# Mutating a minibinder against endoribonuclease YbeY

Target, endoribonuclease YbeY: MSTEVSNESPVTVDEAEFAALARYVLDQLHVHPQAELSILFVDIPAMSDLHERWMDEPGPTDVLSFPMDELRPGRDDAPSGPGVLGDVVLCPEVAAEQARTAGHSTEEELLLLTTHGILHLLGFDHAEPDEEREMFDLQRKLLLTFLAGR

Starting binder: VKTFEDYAIEFTKIAAFLELRGGVKNTQKELIELFRLFLKENGADDFYDNFDEESEEEFKRIVKKYIRV

The predicted pose of the binder on its target:
Amino acid sequence: MSTEVSNESPVTVDEAEFAALARYVLDQLHVHPQAELSILFVDIPAMSDLHERWMDEPGPTDVLSFPMDELRPGRDDAPSGPGVLGDVVLCPEVAAEQARTAGHSTEEELLLLTTHGILHLLGFDHAEPDEEREMFDLQRKLLLTFLAGR
Amino acid sequence: VKTFEDYAIEFTKIAAFLELRGGVKNTQKELIELFRLFLKENGADDFYDNFDEESEEEFKRIVKKYIRV
Repeated sequence: MSTEVSNESPVTVDEAEFAALARYVLDQLHVHPQAELSILFVDIPAMSDLHERWMDEPGPTDVLSFPMDELRPGRDDAPSGPGVLGDVVLCPEVAAEQARTAGHSTEEELLLLTTHGILHLLGFDHAEPDEEREMFDLQRKLLLTFLAGR
Repeated sequence: VKTFEDYAIEFTKIAAFLELRGGVKNTQKELIELFRLFLKENGADDFYDNFDEESEEEFKRIVKKYIRV
């Protein structure tokens, strides 16, 4: 398995499910099966530290993506990679508060944020309206189809 | 020919990898100082020699653009 999932947060997460999500997303976007990805769950102090040092913004955030090889989605007959996608760092405590406001589980919020982070590693962005629509439409499709088939 | 942004992105990848996978933590000030040294070591003498407060702000902007929320 080319995806590593680690939990350094106080919130219990089903790490195998996040590895399965990552494999599903990469397979759907035609990324080489040997492409490397790290998913790390951290506590609020650790996320605040990363957010302040790397983004120059105080306090925690829900997800940060650290791209490496700048891989992009491939094609069915021409997968992209292999290589190192990078790291997705999530804060389950922030996600738990967002999930409570949104009316769904912390796990569902984390699955959404993880999908979001992986799309960022693959070069999707939401800085412009067209980019935002494309990214969020793809994000929703991937998550819904993953959940339907589990 | 590499731009200032190309060097900043290349450095950011290395520094983030060392932190997340290698446990090396740097303050923002240390990252800026290491980036300046990285420019010199990689032959970017013009960027190194002209490195000023505007260069620091541009580095920070590029990092924020590259690492996504």

All structures and binding effects described here are computed predictions, not experimental measurements.

1. With the starting binder as the reference, what is the effect of tyrosine in place of Glu19, in its first helix? Result: The variant is predicted to bind worse and is set aside. Glu19 forms a salt bridge with target Arg53 and a hydrogen bond with target Trp54. Tyrosine rests against both residues and target Leu50 but makes neither polar interaction, so the added packing seems a poor exchange.

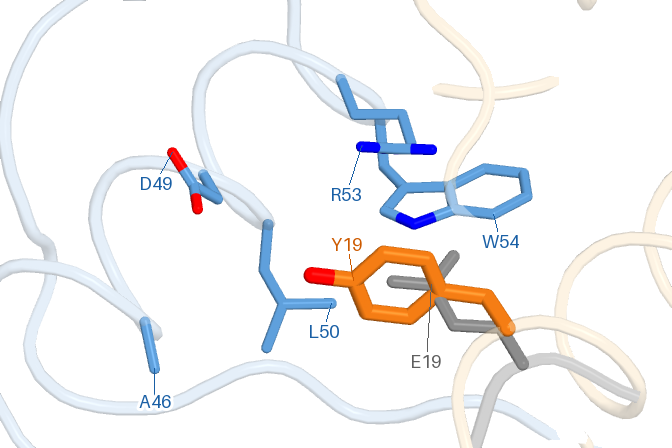
Tyrosine (orange) in place of binder Glu19 (gray), with target residues including Leu50, Arg53 and Trp54 in blue. In every panel, a dashed line is a polar contact in that particular model; some don't hold up in repeat predictions, and the text doesn't count them.

2. What about aspartate in place of the binder's Glu19? Result: This variant is predicted to bind better and becomes the reference. The shorter acid keeps both polar interactions and no longer lies close to target Asp49, which probably relieves repulsion between negative charges. Binder Ala15 and Leu20 also gain contact with target Trp54 and Leu50, respectively.

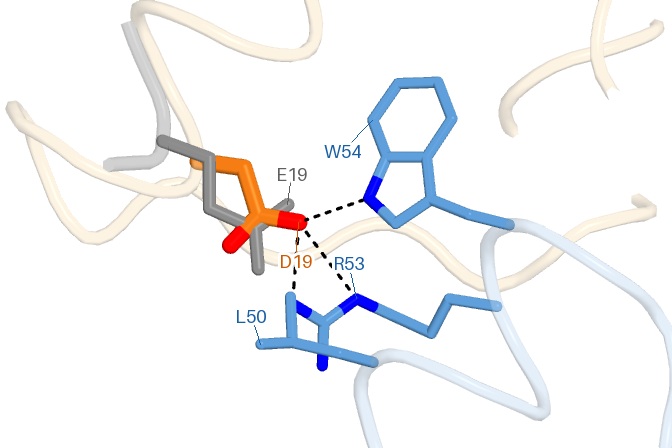
Aspartate in place of binder Glu19, with target Leu50, Arg53 and Trp54.

3. How does the binder fare with asparagine in place of Asp19 and leucine in place of Arg68, in its C-terminal tail? Result: The pair is expected to reduce affinity greatly, and the reference stands. Asparagine offers target Arg53 a hydrogen bond instead of a salt bridge. Leucine keeps the backbone pairing with target Ser65 but loses arginine's hydrogen bonds to the target backbone at His120 and Phe124. Either loss could be responsible.

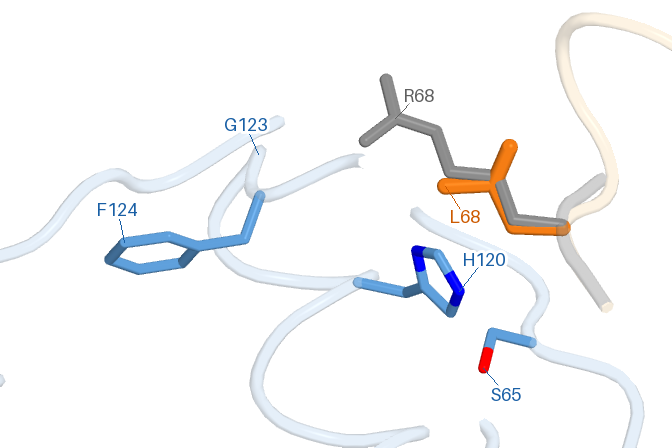
Leucine in place of binder Arg68, with target Ser65, His120 and Phe124.

4. What follows from isoleucine in place of Tyr66, in the binder's fourth helix, and glutamate in place of its terminal Val69? Result: The variant is predicted to bind better, and both mutations enter the reference. Valine bonds to the target only through its backbone, whereas glutamate adds side-chain hydrogen bonds to target His51 and Thr61. Isoleucine still touches target Pro67, though without tyrosine's hydrogen bond. Glutamate's new bonds are a plausible cause, but the two effects are not separated.

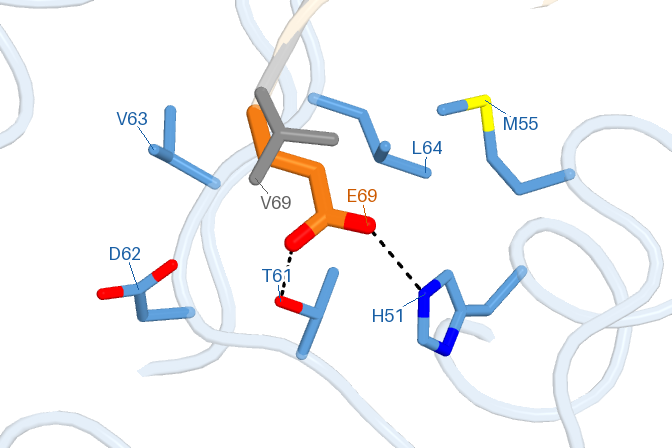
Glutamate in place of binder Val69, with target His51, Met55, Thr61 and Asp62.

5. What happens with methionine in place of Leu20, in the binder's first helix, and glutamate in place of Gln28, in its second? Result: The variant is predicted to bind much worse and is dropped. Leucine nestles among target Leu50, Phe66, Asp87 and Val89, and methionine loses the last of these. Glutamate brings a negative charge beside target Asp56. Poorer fit and repulsion may both contribute.

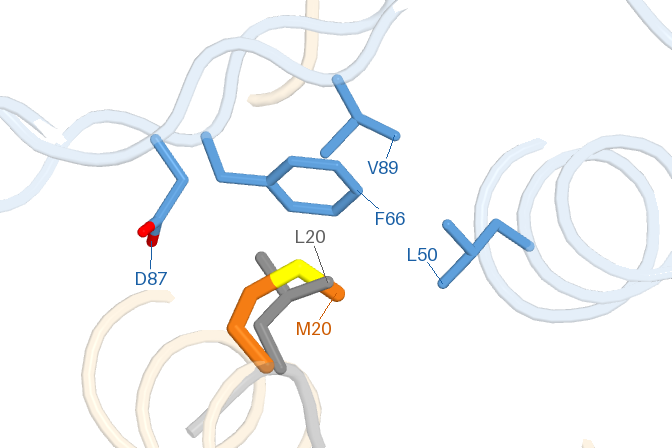
Methionine in place of binder Leu20, with target Leu50, Phe66, Asp87 and Val89.

6. What if the binder's first helix has methionine in place of Ala15 and asparagine in place of Arg21? Result: Predicted affinity is about the same, so the reference stays. Methionine touches target Trp54 as alanine does, and binder Thr12 gains contact with that ring. Asparagine gives up the salt bridge to target Asp87 and hardly reaches it. That bridge may matter little, or the other changes may offset its loss.

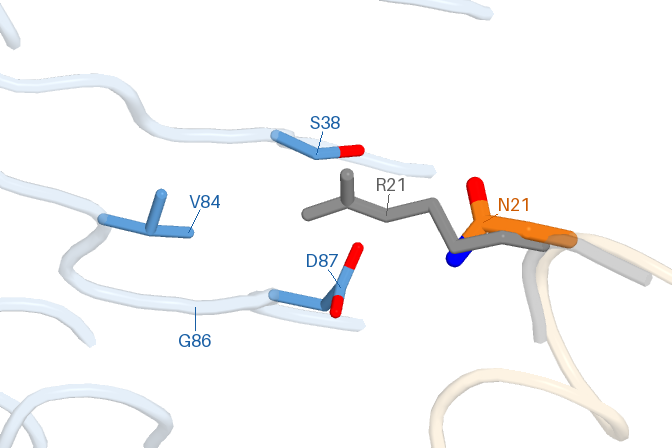
Asparagine in place of binder Arg21, with target Ser38 and Asp87.

7. How does the binder respond to lysine in place of Ala16, in its first helix, and arginine in place of Lys64, in its fourth? Result: These mutations are expected to reduce affinity sharply, and neither is kept. Alanine sits against target Trp54 and Phe66. Lysine extends to target Pro67 and Met68, while binder Lys13 loses its hydrogen bond and packing there at Met68, suggesting that the longer side chain crowds it out. Arginine preserves the contact with target Met55, though its effect is not isolated.

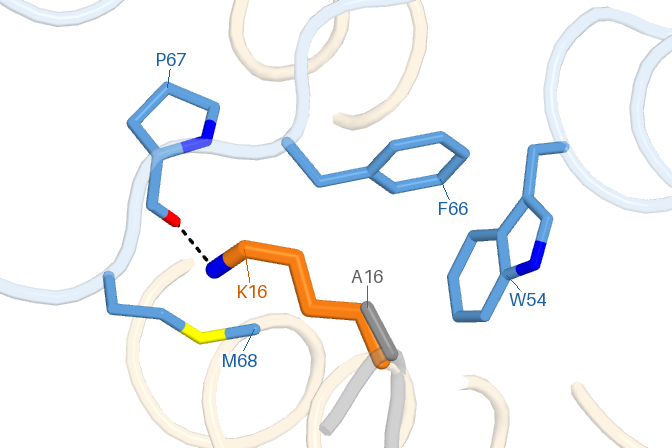
Lysine in place of binder Ala16, with target Trp54, Phe66, Pro67 and Met68.

8. What comes of tryptophan in place of both Asn26, in a binder loop, and Leu31, in the second helix? Result: The variant is predicted to bind worse, leaving the reference unchanged. Both new residues form backbone-mediated hydrogen bonds with target Arg53, and binder Trp31 retains leucine's contact with target Trp54. However, binder Lys25 and Gln28 lose their packing against target Arg53 and Asp56, respectively. The large rings may disturb more than they add.

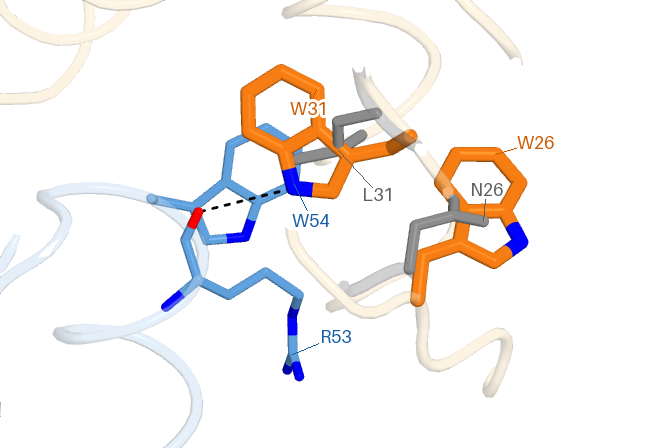
Tryptophan in place of binder Asn26 and Leu31, with target Arg53 and Trp54.

9. What does aspartate in place of the binder's Glu69 do? Result: It is expected to reduce affinity, so glutamate stays. The backbone still bonds to target His116 and His120, but the side-chain hydrogen bonds to target His51 and Thr61 disappear. Since the charge is unchanged, reach is the likely issue: the same shortening that helps at binder position 19 hurts here.

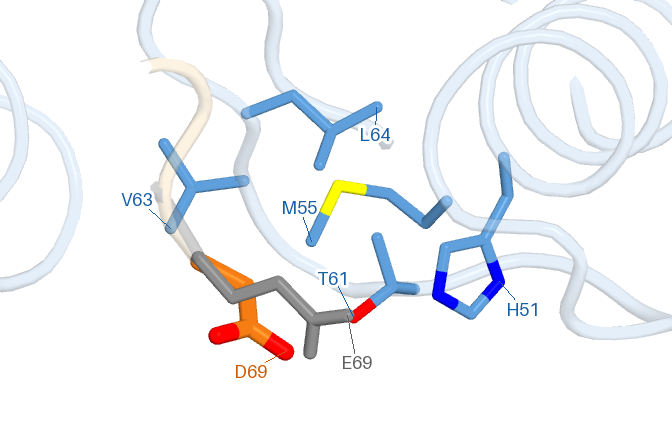
Aspartate in place of binder Glu69, with target His51, Met55 and Thr61.

10. What is the effect of phenylalanine in place of Ala16 and methionine in place of Asp19, both in the binder's first helix? Result: The variant is predicted to bind far worse and is discarded. Phenylalanine meets the same target residues as alanine, Trp54 and Phe66, with much more bulk to accommodate. Methionine lies against target Arg53 and Trp54 without aspartate's salt bridge or hydrogen bond. Crowding and lost polar bonds are both plausible causes.

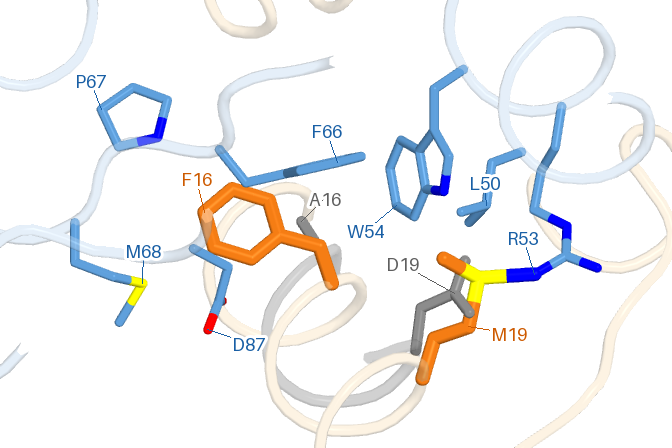
Phenylalanine in place of binder Ala16 and methionine in place of Asp19, with target Arg53, Trp54 and Phe66.

11. How does the binder fare with histidine in place of Arg21 and lysine in place of Arg68? Result: Together they are expected to enhance affinity, and this variant becomes the reference. Histidine trades the salt bridge with target Asp87 for a hydrogen bond and packing. Lysine keeps what arginine has in the preceding reference: backbone pairing with target Ser65, contact with target His120 and a salt bridge to target Asp125. Binder Thr12 and Leu31 gain contact with target Trp54 and Arg53, respectively, but the contacts do not reveal which mutation helps.

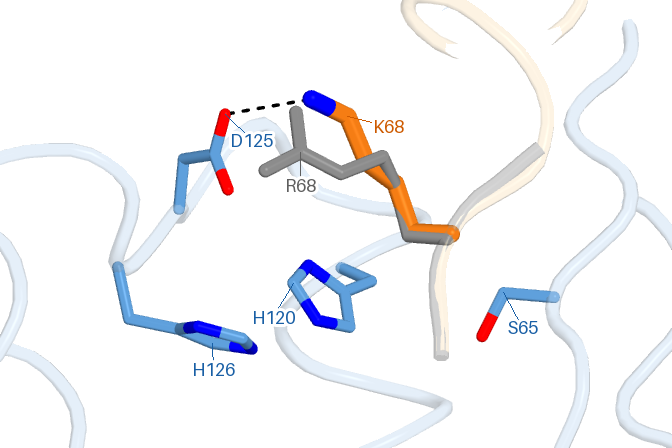
Lysine in place of binder Arg68, with target Ser65, His120 and Asp125.

12. What if the binder's tail carries arginine in place of Ile67 and glutamine in place of Glu69? Result: It is predicted to bind much worse, and the reference holds. Arginine touches target Trp54, Met55 and Phe66 as isoleucine does, but placing a charge in this hydrophobic patch is probably costly. Glutamine keeps the hydrogen bond to target His51 and loses the one to target Thr61, which may add to the penalty.

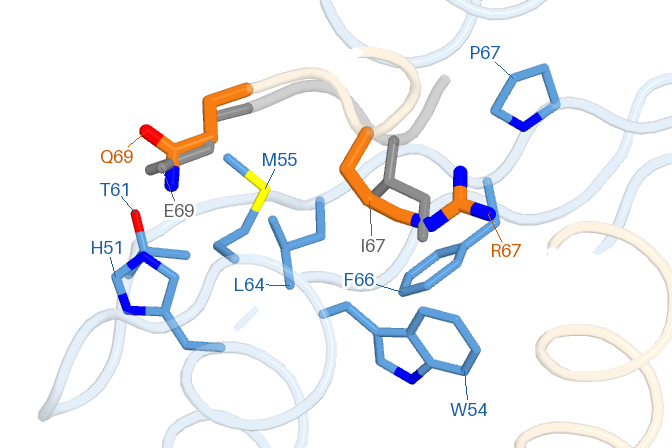
Arginine in place of binder Ile67 and glutamine in place of Glu69, with target His51, Trp54, Met55, Thr61 and Phe66.

13. What about glutamate in place of Asp6, in the binder's first helix, with isoleucine in place of Glu69? Result: The pair is expected to reduce affinity and is not carried forward. Neither acid at binder position 6 has a lasting contact with the target. Isoleucine leans on target Met55, but its side chain cannot hydrogen-bond to target His51 or Thr61, making it the likelier cause.

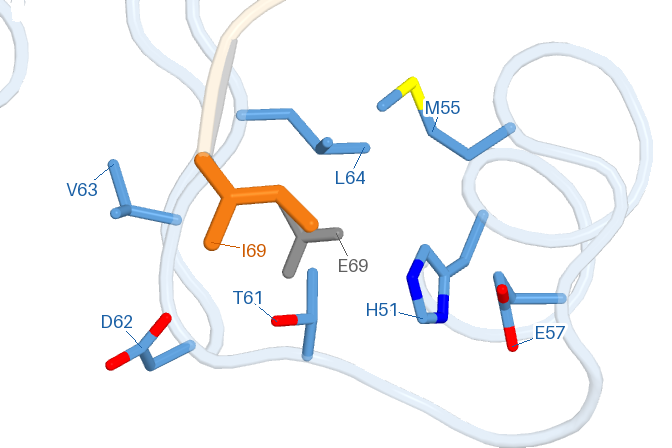
Isoleucine in place of binder Glu69, with target His51, Met55 and Thr61.

14. What happens with asparagine in place of Ile67 and lysine in place of Glu69 in the binder's tail? Result: This variant is predicted to bind far worse, so the reference remains. Asparagine touches target Phe66 but leaves target Trp54 and Met55. Lysine hydrogen-bonds to target His51 and gains a salt bridge with target Glu57, while the hydrogen bonds to target Thr61 and His116 vanish. The new charge pair apparently cannot make up for the losses.

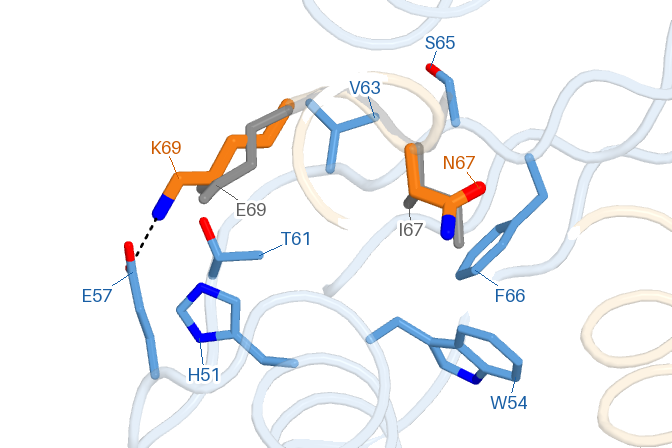
Asparagine in place of binder Ile67 and lysine in place of Glu69, with target His51, Trp54, Glu57 and Phe66.

15. How does the binder respond to glutamate in place of Lys68 and threonine in place of Glu69? Result: The mutations are expected to reduce affinity and are set aside. The tail rearranges: threonine bonds to target Ser65, and the backbone pairing with that serine shifts from binder residue 68 to Ile67. The salt bridge to target Asp125 and the hydrogen bonds to target His51 and Thr61 are lost, which probably outweighs the new contacts.

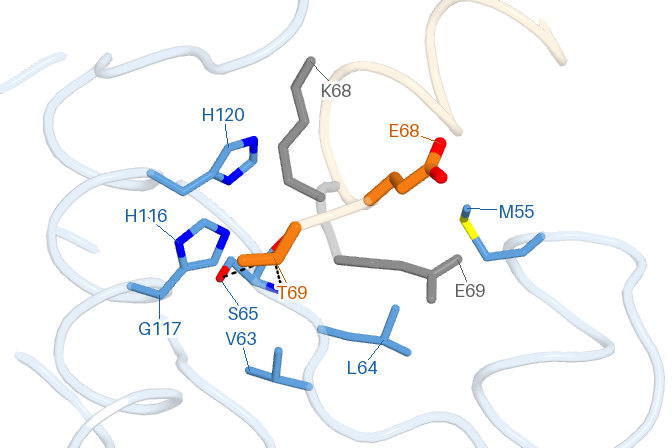
Glutamate in place of binder Lys68 and threonine in place of Glu69, with target Met55, Ser65, His116 and His120.

16. What follows from tyrosine in place of the binder's Gln28 and asparagine in place of its Lys68? Result: The variant is predicted to bind much worse, and neither mutation is kept. Tyrosine spreads beyond target Asp56 onto target Arg53 and Trp54. Asparagine loses the salt bridge to target Asp125 and hydrogen-bonds to target His120, while binder Glu69 loses its backbone bond to that histidine. Both the altered tail and the bulky ring could contribute.

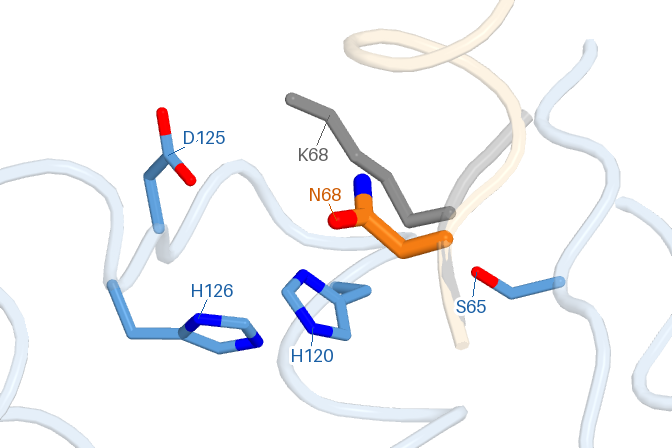
Asparagine in place of binder Lys68, with target Ser65, His120, Asp125 and His126.

17. What comes of glutamate in place of Lys25, in a binder loop, and isoleucine in place of its Leu31? Result: Expected affinity is essentially unchanged, and the reference stays. Glutamate removes a positive charge near target Arg53 but scarcely contacts that residue, so reduced repulsion and lost packing may cancel. Isoleucine, like leucine, rests against target Arg53 and Trp54.

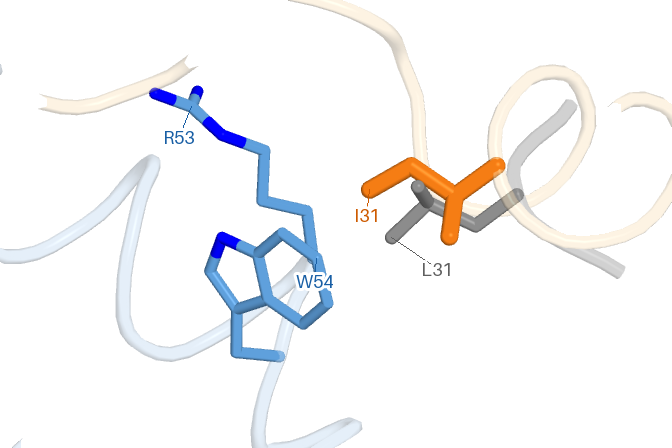
Isoleucine in place of binder Leu31, with target Arg53 and Trp54.

18. What does asparagine in place of the binder's Lys68 do alone? Result: The variant is predicted to bind worse and is not adopted. Backbone pairing with target Ser65 and contact with target His120 survive, pointing to the missing salt bridge with target Asp125 as the likely cause. The decline is smaller than in variant 16, which suggests that binder Tyr28 adds a penalty there.

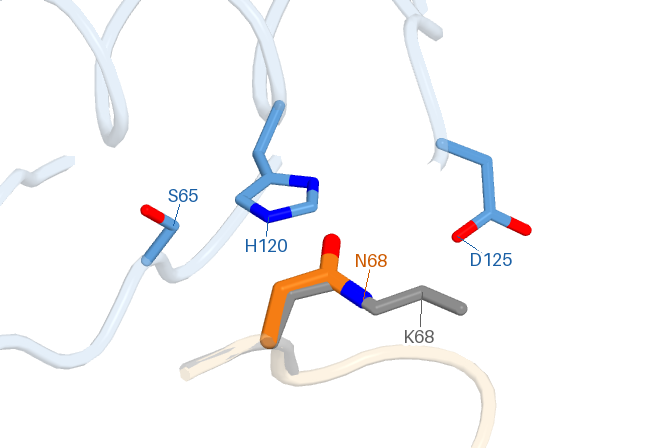
Asparagine in place of binder Lys68, with target Ser65, His120 and Asp125.

The best design overall is variant 11: VKTFEDYAIEFTKIAAFLDLHGGVKNTQKELIELFRLFLKENGADDFYDNFDEESEEEFKRIVKKIIKE

It carries Asp19, His21, Ile66, Lys68 and Glu69, and is predicted to bind far better than the starting binder.

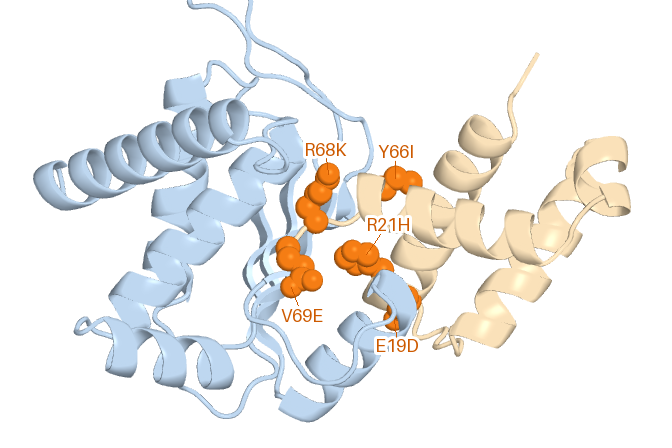
The final complex, with the target pale blue, the binder pale orange and side chains that differ from the start as orange spheres.

Against YbeY, the predictions favor a binder that covers target Trp54 and Phe66 with well-fitting nonpolar side chains: a small alanine at binder position 16, leucine at 20 and isoleucine at 67. Around this core they favor a short acid at binder position 19 for target Arg53, a positive charge at 68 for target Asp125, and glutamate at 69, long enough to reach target His51 and Thr61. Binder Lys13 holds target Met68 and Glu70 in the model, while the tail's backbone bonds to target Ser65, His116 and His120. Binder positions 15, 21 and 25 appear more tolerant.

The predictions disfavor losing the salt bridges at binder positions 19 and 68 or shortening the acid at 69. With less certainty, because the mutations come in pairs, they also argue against bulk at 16, large rings at 26, 28 and 31, an acid facing target Asp56, and polar or charged side chains at binder position 67.